# Shaping a minibinder against a Strongyloidea protein

Target, a glutathione S-transferase C-terminal domain-containing protein from Strongyloidea: MIAEKTYEARIRIKNWLDHLDHREDHECDDTCDGDDAISYLESNLLPTIEYTLRRSSSPWLSSHKMTWCDLLVCCLFNPIIYHCPRLFDRYPNVFLHNKRIAQMDEFAGFLYNVRERRYSL

Starting binder, 93 residues: MTKEEREKKKEEIYKKLDELYQKFLKENGLTEEEFKTKDPQSKFVRLAVAEILLKDNSTETLVELFSYLVQKLGIPPFRVARVLDEIEKELQQ

The two are predicted to dock like this:
């Protein structure tokens, strides 16, 4: 039985995008907003992304090549890893995926700016 | 691809994007401050994907396009990803 893991991960990211559009209203990104966002991530996205990366035959969400989904996941989780690294003790493949992208020369300055941004989802 | 070839490609992509951005602002009568809203940013992302990524869909091009839009233009990563998802759905039709 061959599972379409890359397609499933893209659907989960798409559903996450739709959810964040509903939370696009003006909000302060202080700790209260962070708790709600982390709860949603743990319930909906992190387990799916962790599972997809664990089963991928490549370093990326797709077993074929790096896609925009990898960049988005990195942008989402890098600030969370910086502020709440213990959350990812349960998600080692997400952590390693983020670290791999963070070490790319193309992204060194990019991830620094992402870390300094508040959670404006 | 060598390190020098990657840097040359990055410079070419950024130069094309700078020209495209300035032309976009001029043709739409926008200042850079007016660009900082959802609608102009989404329109520009769509234009940039069409002119750059659809003509060269390599991983290097994707990374440089995404970096330019998010870092240099300050477009939220989710806005870029949303437009990319919309374009992918259109291409599957």
């Amino acid at each position: 039985m061959i599972a379409e893991k890359t397609y499933e991960a893209r659907i989960r990211i798409k559903n996450w995008l739709d959810h964040l559009d509903h939370r696009e209203d003006h909000e302060c990104d202080d700790t209260c907003d962070g708790d709600d966002a982390i709860s949603y991530l743990e319930s909906n996205l992190l387990p799916t992304i962790e599972y997809t990366l664990r089963r991928s035959s490549s370093p990326w969400l797709s077993s074929h090549k790096m896609t925009w989904c990898d960049l988005l996941v990195c942008c989402l989780f890098n600030p969370i890893i910086y502020h709440c690294p213990r959350l990812f003790d349960r998600y080692p493949n997400v952590f390693l995926h983020n670290k791999r992208i963070a070490q790319m020369d193309e992204f060194a300055g990019f991830l620094y700016n992402v870390r300094e941004r508040r959670y404006s989802l | 691809m060598t390190k020098e070839e990657r840097e040359k490609k990055k410079e070419e992509i950024y130069k094309k994007l700078d020209e495209l951005y300035q032309k976009f602002l001029k043709e739409n009568g926008l200042t850079e401050e007016e660009f900082k809203t959802k609608d102009p940013q989404s329109k520009f992302v769509r234009l940039a994907v069409a002119e750059i990524l659809l003509k060269d869909n390599s991983t290097e091009t994707l990374v440089e396009l995404f970096s330019y839009l998010v870092q240099k233009l300050g477009i939220p990563p989710f806005r870029v990803a949303r437009v990319l998802d919309e374009i992918e759905k259109e291409l599957q039709q």

The binder meets the target mainly through its third and fourth helices. Helix 3 lies against target Met66, Leu71, Glu106, Phe107 and Phe110, and helix 4 runs past target Trp68 and Leu72. All structures here are computer models, and every effect on binding is predicted from them rather than measured.

## The two contact helices

What happens with Glu64 to Gly, Val70 to His and Glu88 to Val together?

Result: The variant scores below the starting design, with no reliable pose. Glu88 formed a salt bridge with target Arg10, which valine cannot do. Val70 rested on target Phe110, and glycine may loosen the helix at 64, so any of the three could contribute.

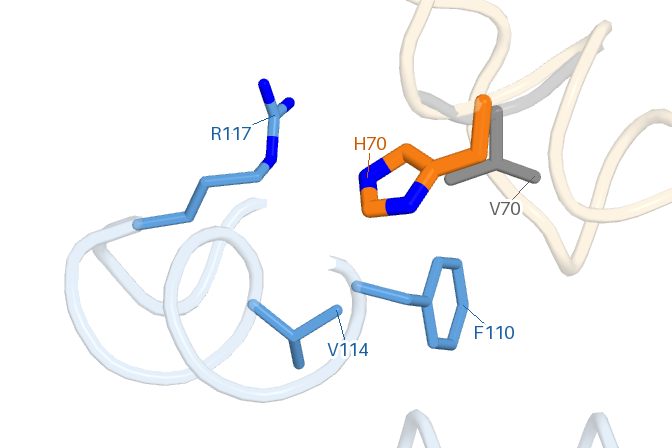
Binder Val70 to His, overlaid on the earlier pose near target Phe110, with the old side chain gray, the new one orange and target residues blue. The close-ups each come from a single predicted structure, whose polar contacts are dashed; only those that persist from model to model count as bonds in the text.

How do Phe66 to Asp and Ala81 to Glu fare?

Result: Predicted affinity decreases, and the binder's placement becomes uncertain. Phe66 touched target Leu71 and Phe110, and Ala81 touched target Trp68 and Leu72. Burying charges against these hydrophobic groups is probably costly.

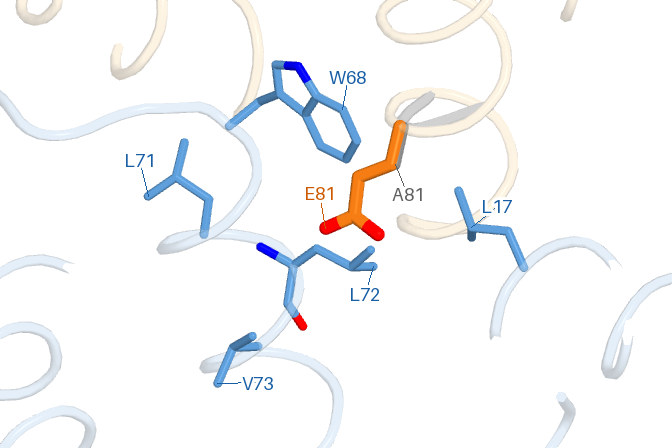
Ala81 to Glu, overlaid near target Trp68, Leu71 and Leu72.

What about Glu88 to Tyr alone?

Result: This is a better predicted binder, and it is carried forward. Tyrosine gives up the salt bridge to target Arg10 and the hydrogen bond to target Trp68, but keeps packing against that tryptophan. The pose shifts, letting binder Ser67 and Gln71 hydrogen-bond to the backbone of target Glu106, so the benefit may extend beyond the new ring.

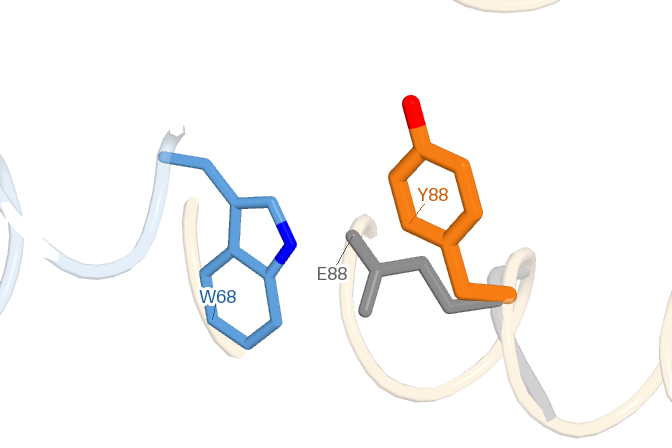
Glu88 to Tyr beside target Trp68, shown in the new pose.

What follows from Pro77 to Leu with Ala81 to Gly?

Result: The pair is predicted to destabilize the complex relative to the best design so far. Leu77 keeps contact with target Cys75 and adds a backbone hydrogen bond to target Ser120. Gly81, however, loses alanine's contacts with target Tyr7 and Leu72 and may weaken helix 4.

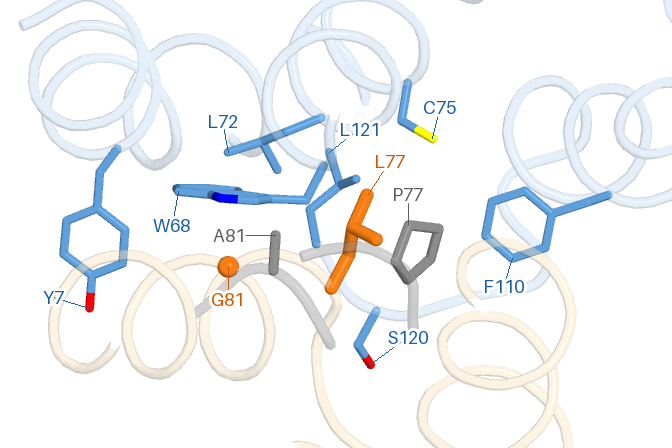
Pro77 to Leu and Ala81 to Gly, with target Tyr7, Leu72, Cys75 and Ser120.

How does the binder take Phe66 to Tyr, Ser67 to Leu and Phe78 to Ile?

Result: It scores far below the best design so far and has no dependable pose. Phe66 lay against target Leu71, Cys75 and Phe107, Ser67 bonded to the target backbone, and Phe78 nestled among target Tyr7, Arg10, Leu72 and Leu76. With all three altered, the cause cannot be isolated.

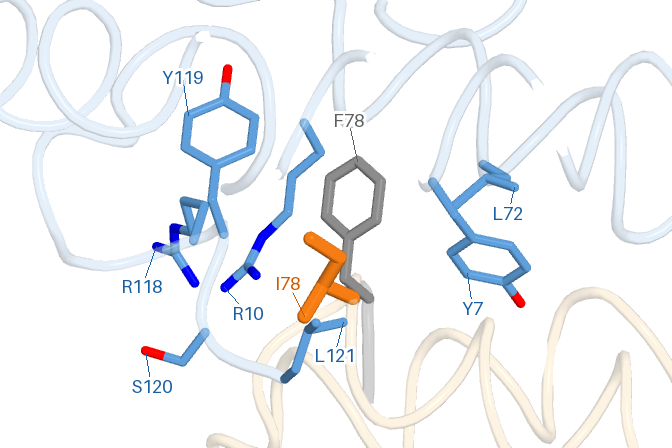
Phe78 to Ile, overlaid near target Tyr7, Arg10 and Leu72.

And Leu62 to Gln with Pro76 to Gln?

Result: Predicted affinity decreases sharply, and no trustworthy pose emerges. Leu62 covered target Thr67, Trp68 and Leu71, while Pro76 touched target Ser120. Glutamine may be too polar for the first spot or too flexible for the loop at the second.

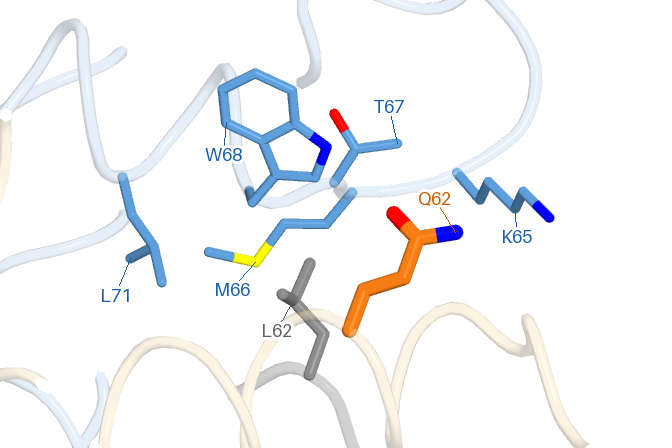
Leu62 to Gln beside target Thr67, Trp68 and Leu71.

## Helix 4 and its neighbours

What do Leu84 to Phe and Asp85 to Gln do?

Result: Together they are predicted to stabilize the complex, and both are kept. Both positions contact target Trp68 before and after. A larger aromatic surface and a neutral amide plausibly suit that ring, though their shares are unknown.

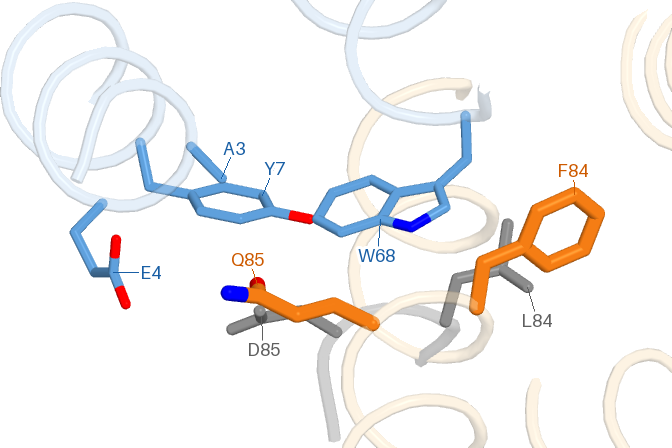
Leu84 to Phe and Asp85 to Gln near target Tyr7 and Trp68.

Can methionine stand in for a ring, with Phe78 to Met?

Result: The variant is a much poorer predicted binder, without a reliable pose. Phe78 spanned target Tyr7, Arg10, Leu72, Cys75 and Leu76. In this version of the binder, a flexible chain may hold that pocket less firmly.

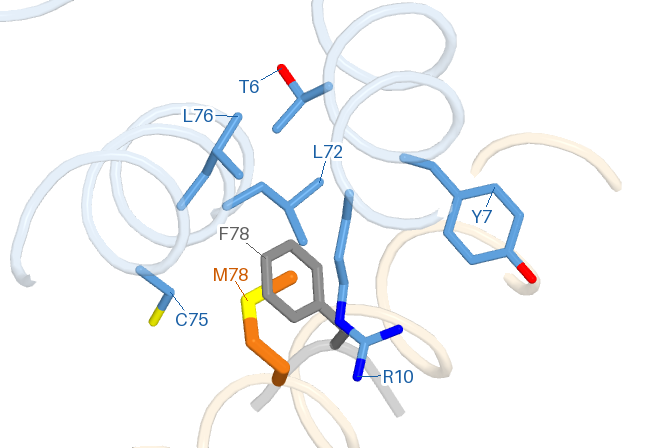
Phe78 to Met among target Tyr7, Arg10, Leu72 and Leu76.

What if Ser67 to Ala accompanies Phe78 to Met?

Result: This too scores far below the best design so far, with uncertain placement. Alanine cannot make serine's hydrogen bond to the backbone of target Glu106, but the methionine alone already produced a large drop.

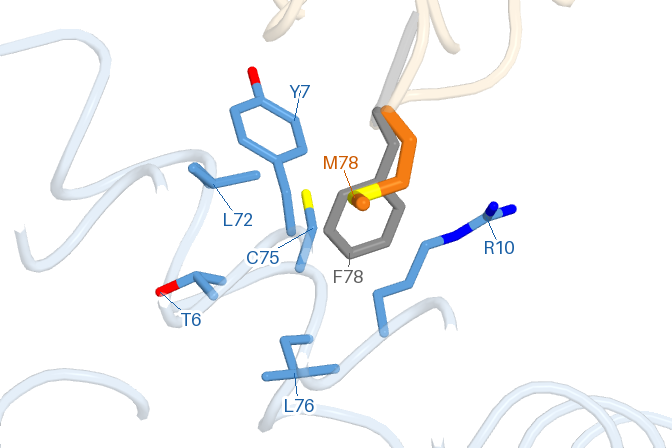
Phe78 to Met, overlaid near target Tyr7, Leu72 and Cys75.

And if Gln71 to Asn accompanies Phe78 to Met?

Result: Predicted affinity decreases greatly. Asn71 keeps the hydrogen bond to the backbone of target Glu106 but loses the one to target Phe110. Met78 reaches target Arg10, Leu72 and Cys75 but misses Tyr7 and Leu76, suggesting an incompletely filled pocket.

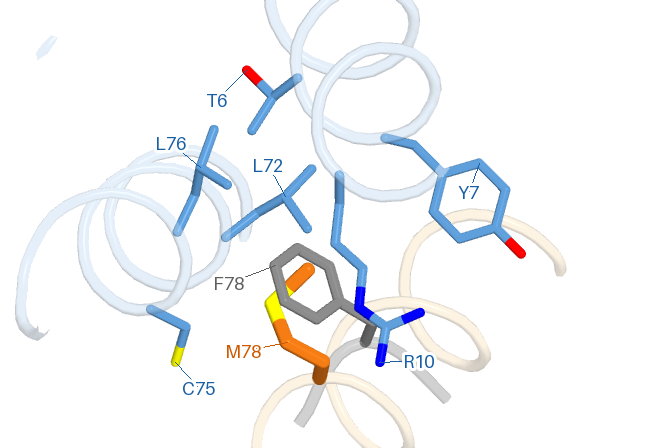
Phe78 to Met with target Arg10, Leu72 and Cys75.

## The surface around target Trp68 and Leu71

What comes of Phe66 to Trp with Ser67 to Ala?

Result: The variant scores about level with the best design so far and is not adopted. Trp66 touches the same target residues as phenylalanine: Leu71, Cys75 and Phe107. Ala67 loses the hydrogen bond to target Glu106 but still rests against it.

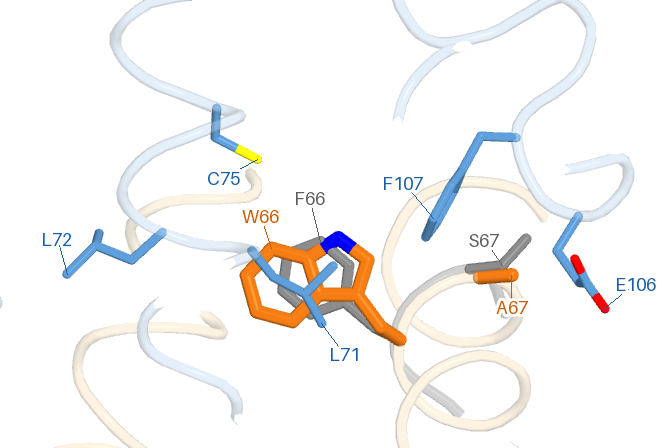
Phe66 to Trp and Ser67 to Ala, with target Leu71, Glu106 and Phe107.

What does Phe84 to Gln do on its own?

Result: It is predicted to destabilize the complex. Glutamine still touches target Trp68, but probably makes a less suitable partner than a hydrophobic ring. Farther away, binder Ser67 loses its hydrogen bond to the target backbone.

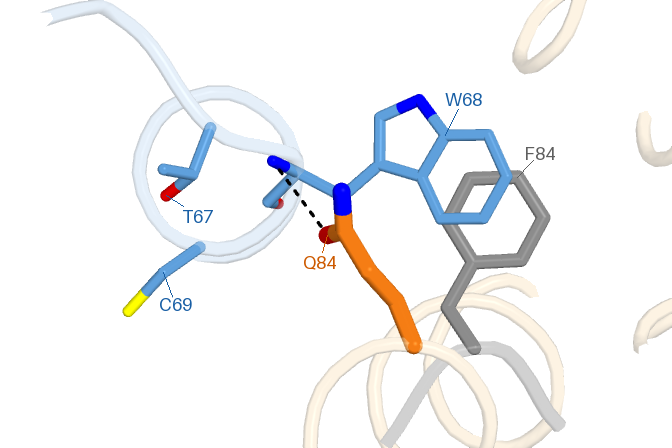
Phe84 to Gln beside target Trp68.

How about Phe66 to Met?

Result: Predicted affinity decreases steeply, and the pose becomes unreliable. Methionine is hydrophobic too, so the patch formed by target Leu71, Cys75 and Phe107 seems to need the breadth or rigidity of a ring.

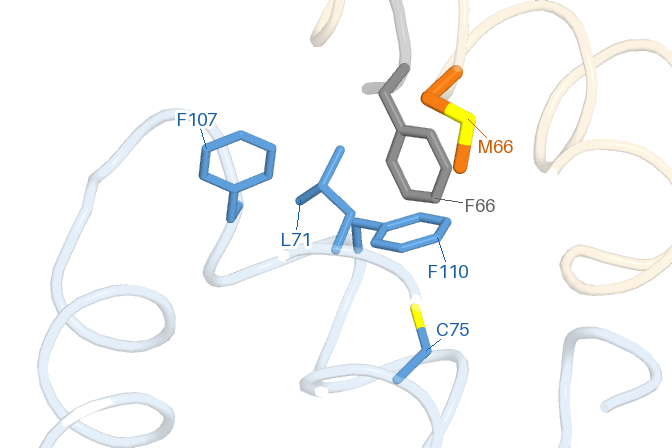
Phe66 to Met near target Leu71, Cys75 and Phe107.

What happens when Phe66 to Trp, Val70 to Leu and Phe78 to Met come together?

Result: The variant scores above the best design so far and takes its place. Trp66 trades target Cys75 for Trp68 and Leu72, and Leu70 stays on target Phe110. Met78 contacts target Thr6, Arg10, Leu72 and Leu76, and its backbone hydrogen-bonds to that of target Leu121. Since methionine alone scored far lower, its fit apparently depends on one or both accompanying replacements.

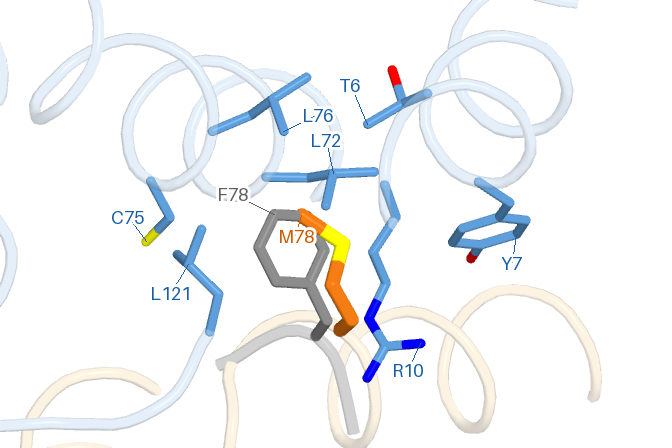
Phe78 to Met with target Thr6, Arg10, Leu72, Leu76 and Leu121.

## From target Glu106 across to Tyr7

What is the effect of Glu64 to Leu with Ser67 to Ala?

Result: Predicted affinity increases, and both replacements are carried forward. Glu64 sat near the like charge of target Glu106, whereas leucine packs against that residue. Ala67 gives up its hydrogen bond and touches target Glu106 and Phe107. Relief of repulsion is a plausible explanation, though neither replacement is tested alone.

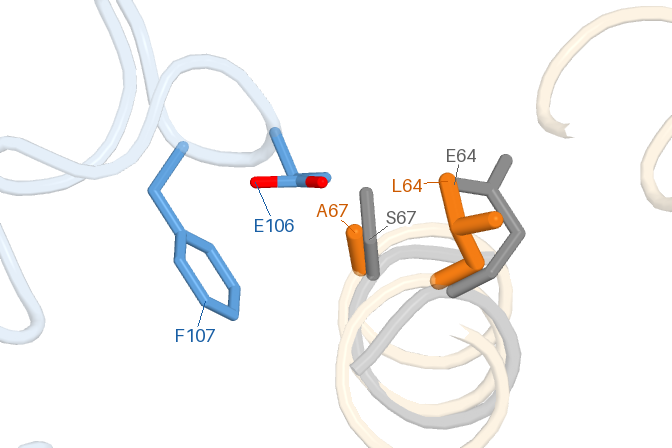
Glu64 to Leu and Ser67 to Ala beside target Glu106 and Phe107.

How do Leu70 to Val and Met78 to Glu compare?

Result: They make a much poorer predicted binder. Val70 still touches target Phe110. Glu78 stays near target Tyr7 and Arg10 but loses Leu72, Leu76 and Leu121, suggesting that a charge suits this leucine-lined pocket badly, even with an arginine nearby.

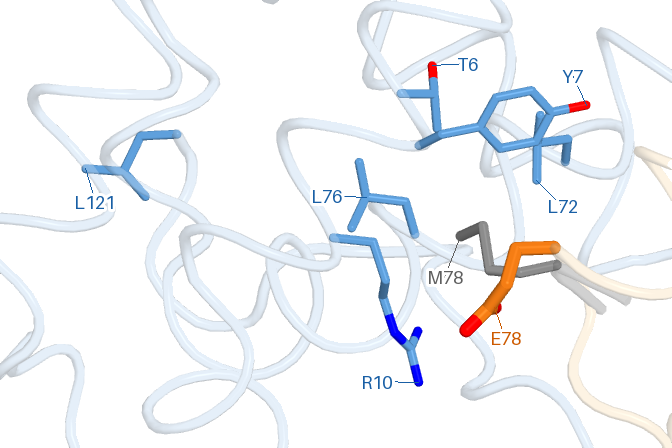
Met78 to Glu with target Tyr7, Arg10, Leu72 and Leu76.

What about Val63 to Thr with Trp66 to Pro?

Result: The pair is predicted to destabilize the complex severely, leaving no credible pose. Threonine brings a hydroxyl to where valine met target Met66, Met104 and Phe107. Proline removes the ring that covered target Trp68, Leu71 and Leu72, and probably distorts helix 3.

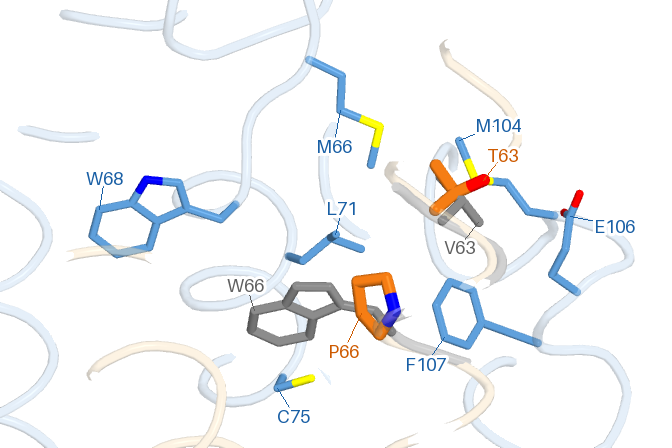
Val63 to Thr and Trp66 to Pro, overlaid near target Met66, Trp68, Leu71 and Phe107.

What do Ala81 to Met and Tyr88 to Glu bring?

Result: The variant scores far below the best design so far. Met81 keeps target Leu72 but loses Tyr7 and Trp68, and Glu88 only grazes that tryptophan. Binder Trp66 and Met78 both lose target Leu72, perhaps crowded out by the longer side chain at 81.

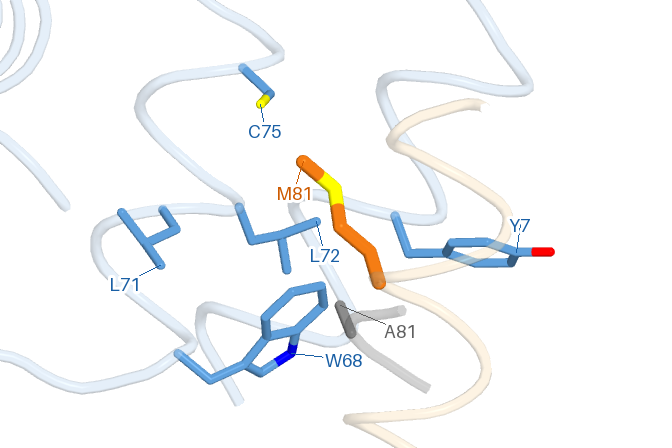
Ala81 to Met among target Tyr7, Trp68 and Leu72.

## What this target wants

The best design overall carries Leu64, Trp66, Ala67, Leu70, Met78, Phe84, Gln85 and Tyr88. It scores far above the start, and its interface is modelled with confidence.

Its sequence: MTKEEREKKKEEIYKKLDELYQKFLKENGLTEEEFKTKDPQSKFVRLAVAEILLKDNSTETLVLLWAYLLQKLGIPPMRVARVFQEIYKELQQ

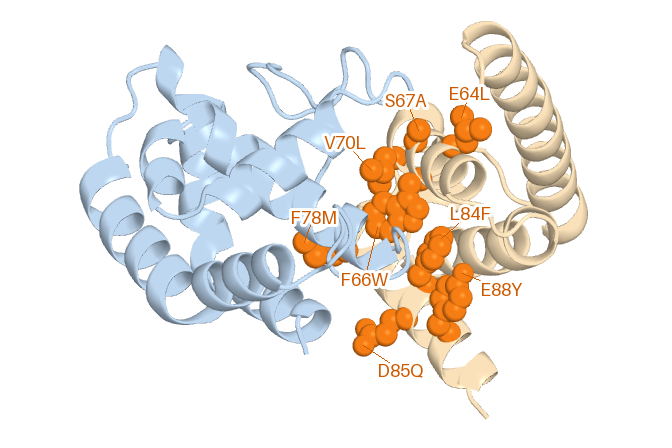
The final complex, with the target pale blue, the binder pale orange and side chains that differ from the start as orange spheres.

The predictions favor broad hydrophobic cover of target Trp68, Leu71 and Leu72. On helix 3, that means Leu62, Val63 and a phenylalanine or tryptophan at 66, with a nonpolar residue at 70 against target Phe110. Near target Glu106, they favor uncharged side chains at 64 and 67, with Gln71 bonding to the target backbone.

On helix 4, they favor rings at 84 and 88 against target Trp68, alanine at 81, and Gln85, which in the final model hydrogen-bonds to target Glu4 and Tyr7. Position 78 suits a large hydrophobic side chain: phenylalanine, or methionine when accompanied by Trp66 and Leu70.

They argue against acidic residues at 66, 78 or 81, polar ones at 62 or 84, and glycine or proline midway along the contact helices, although most of those warnings come from combined replacements.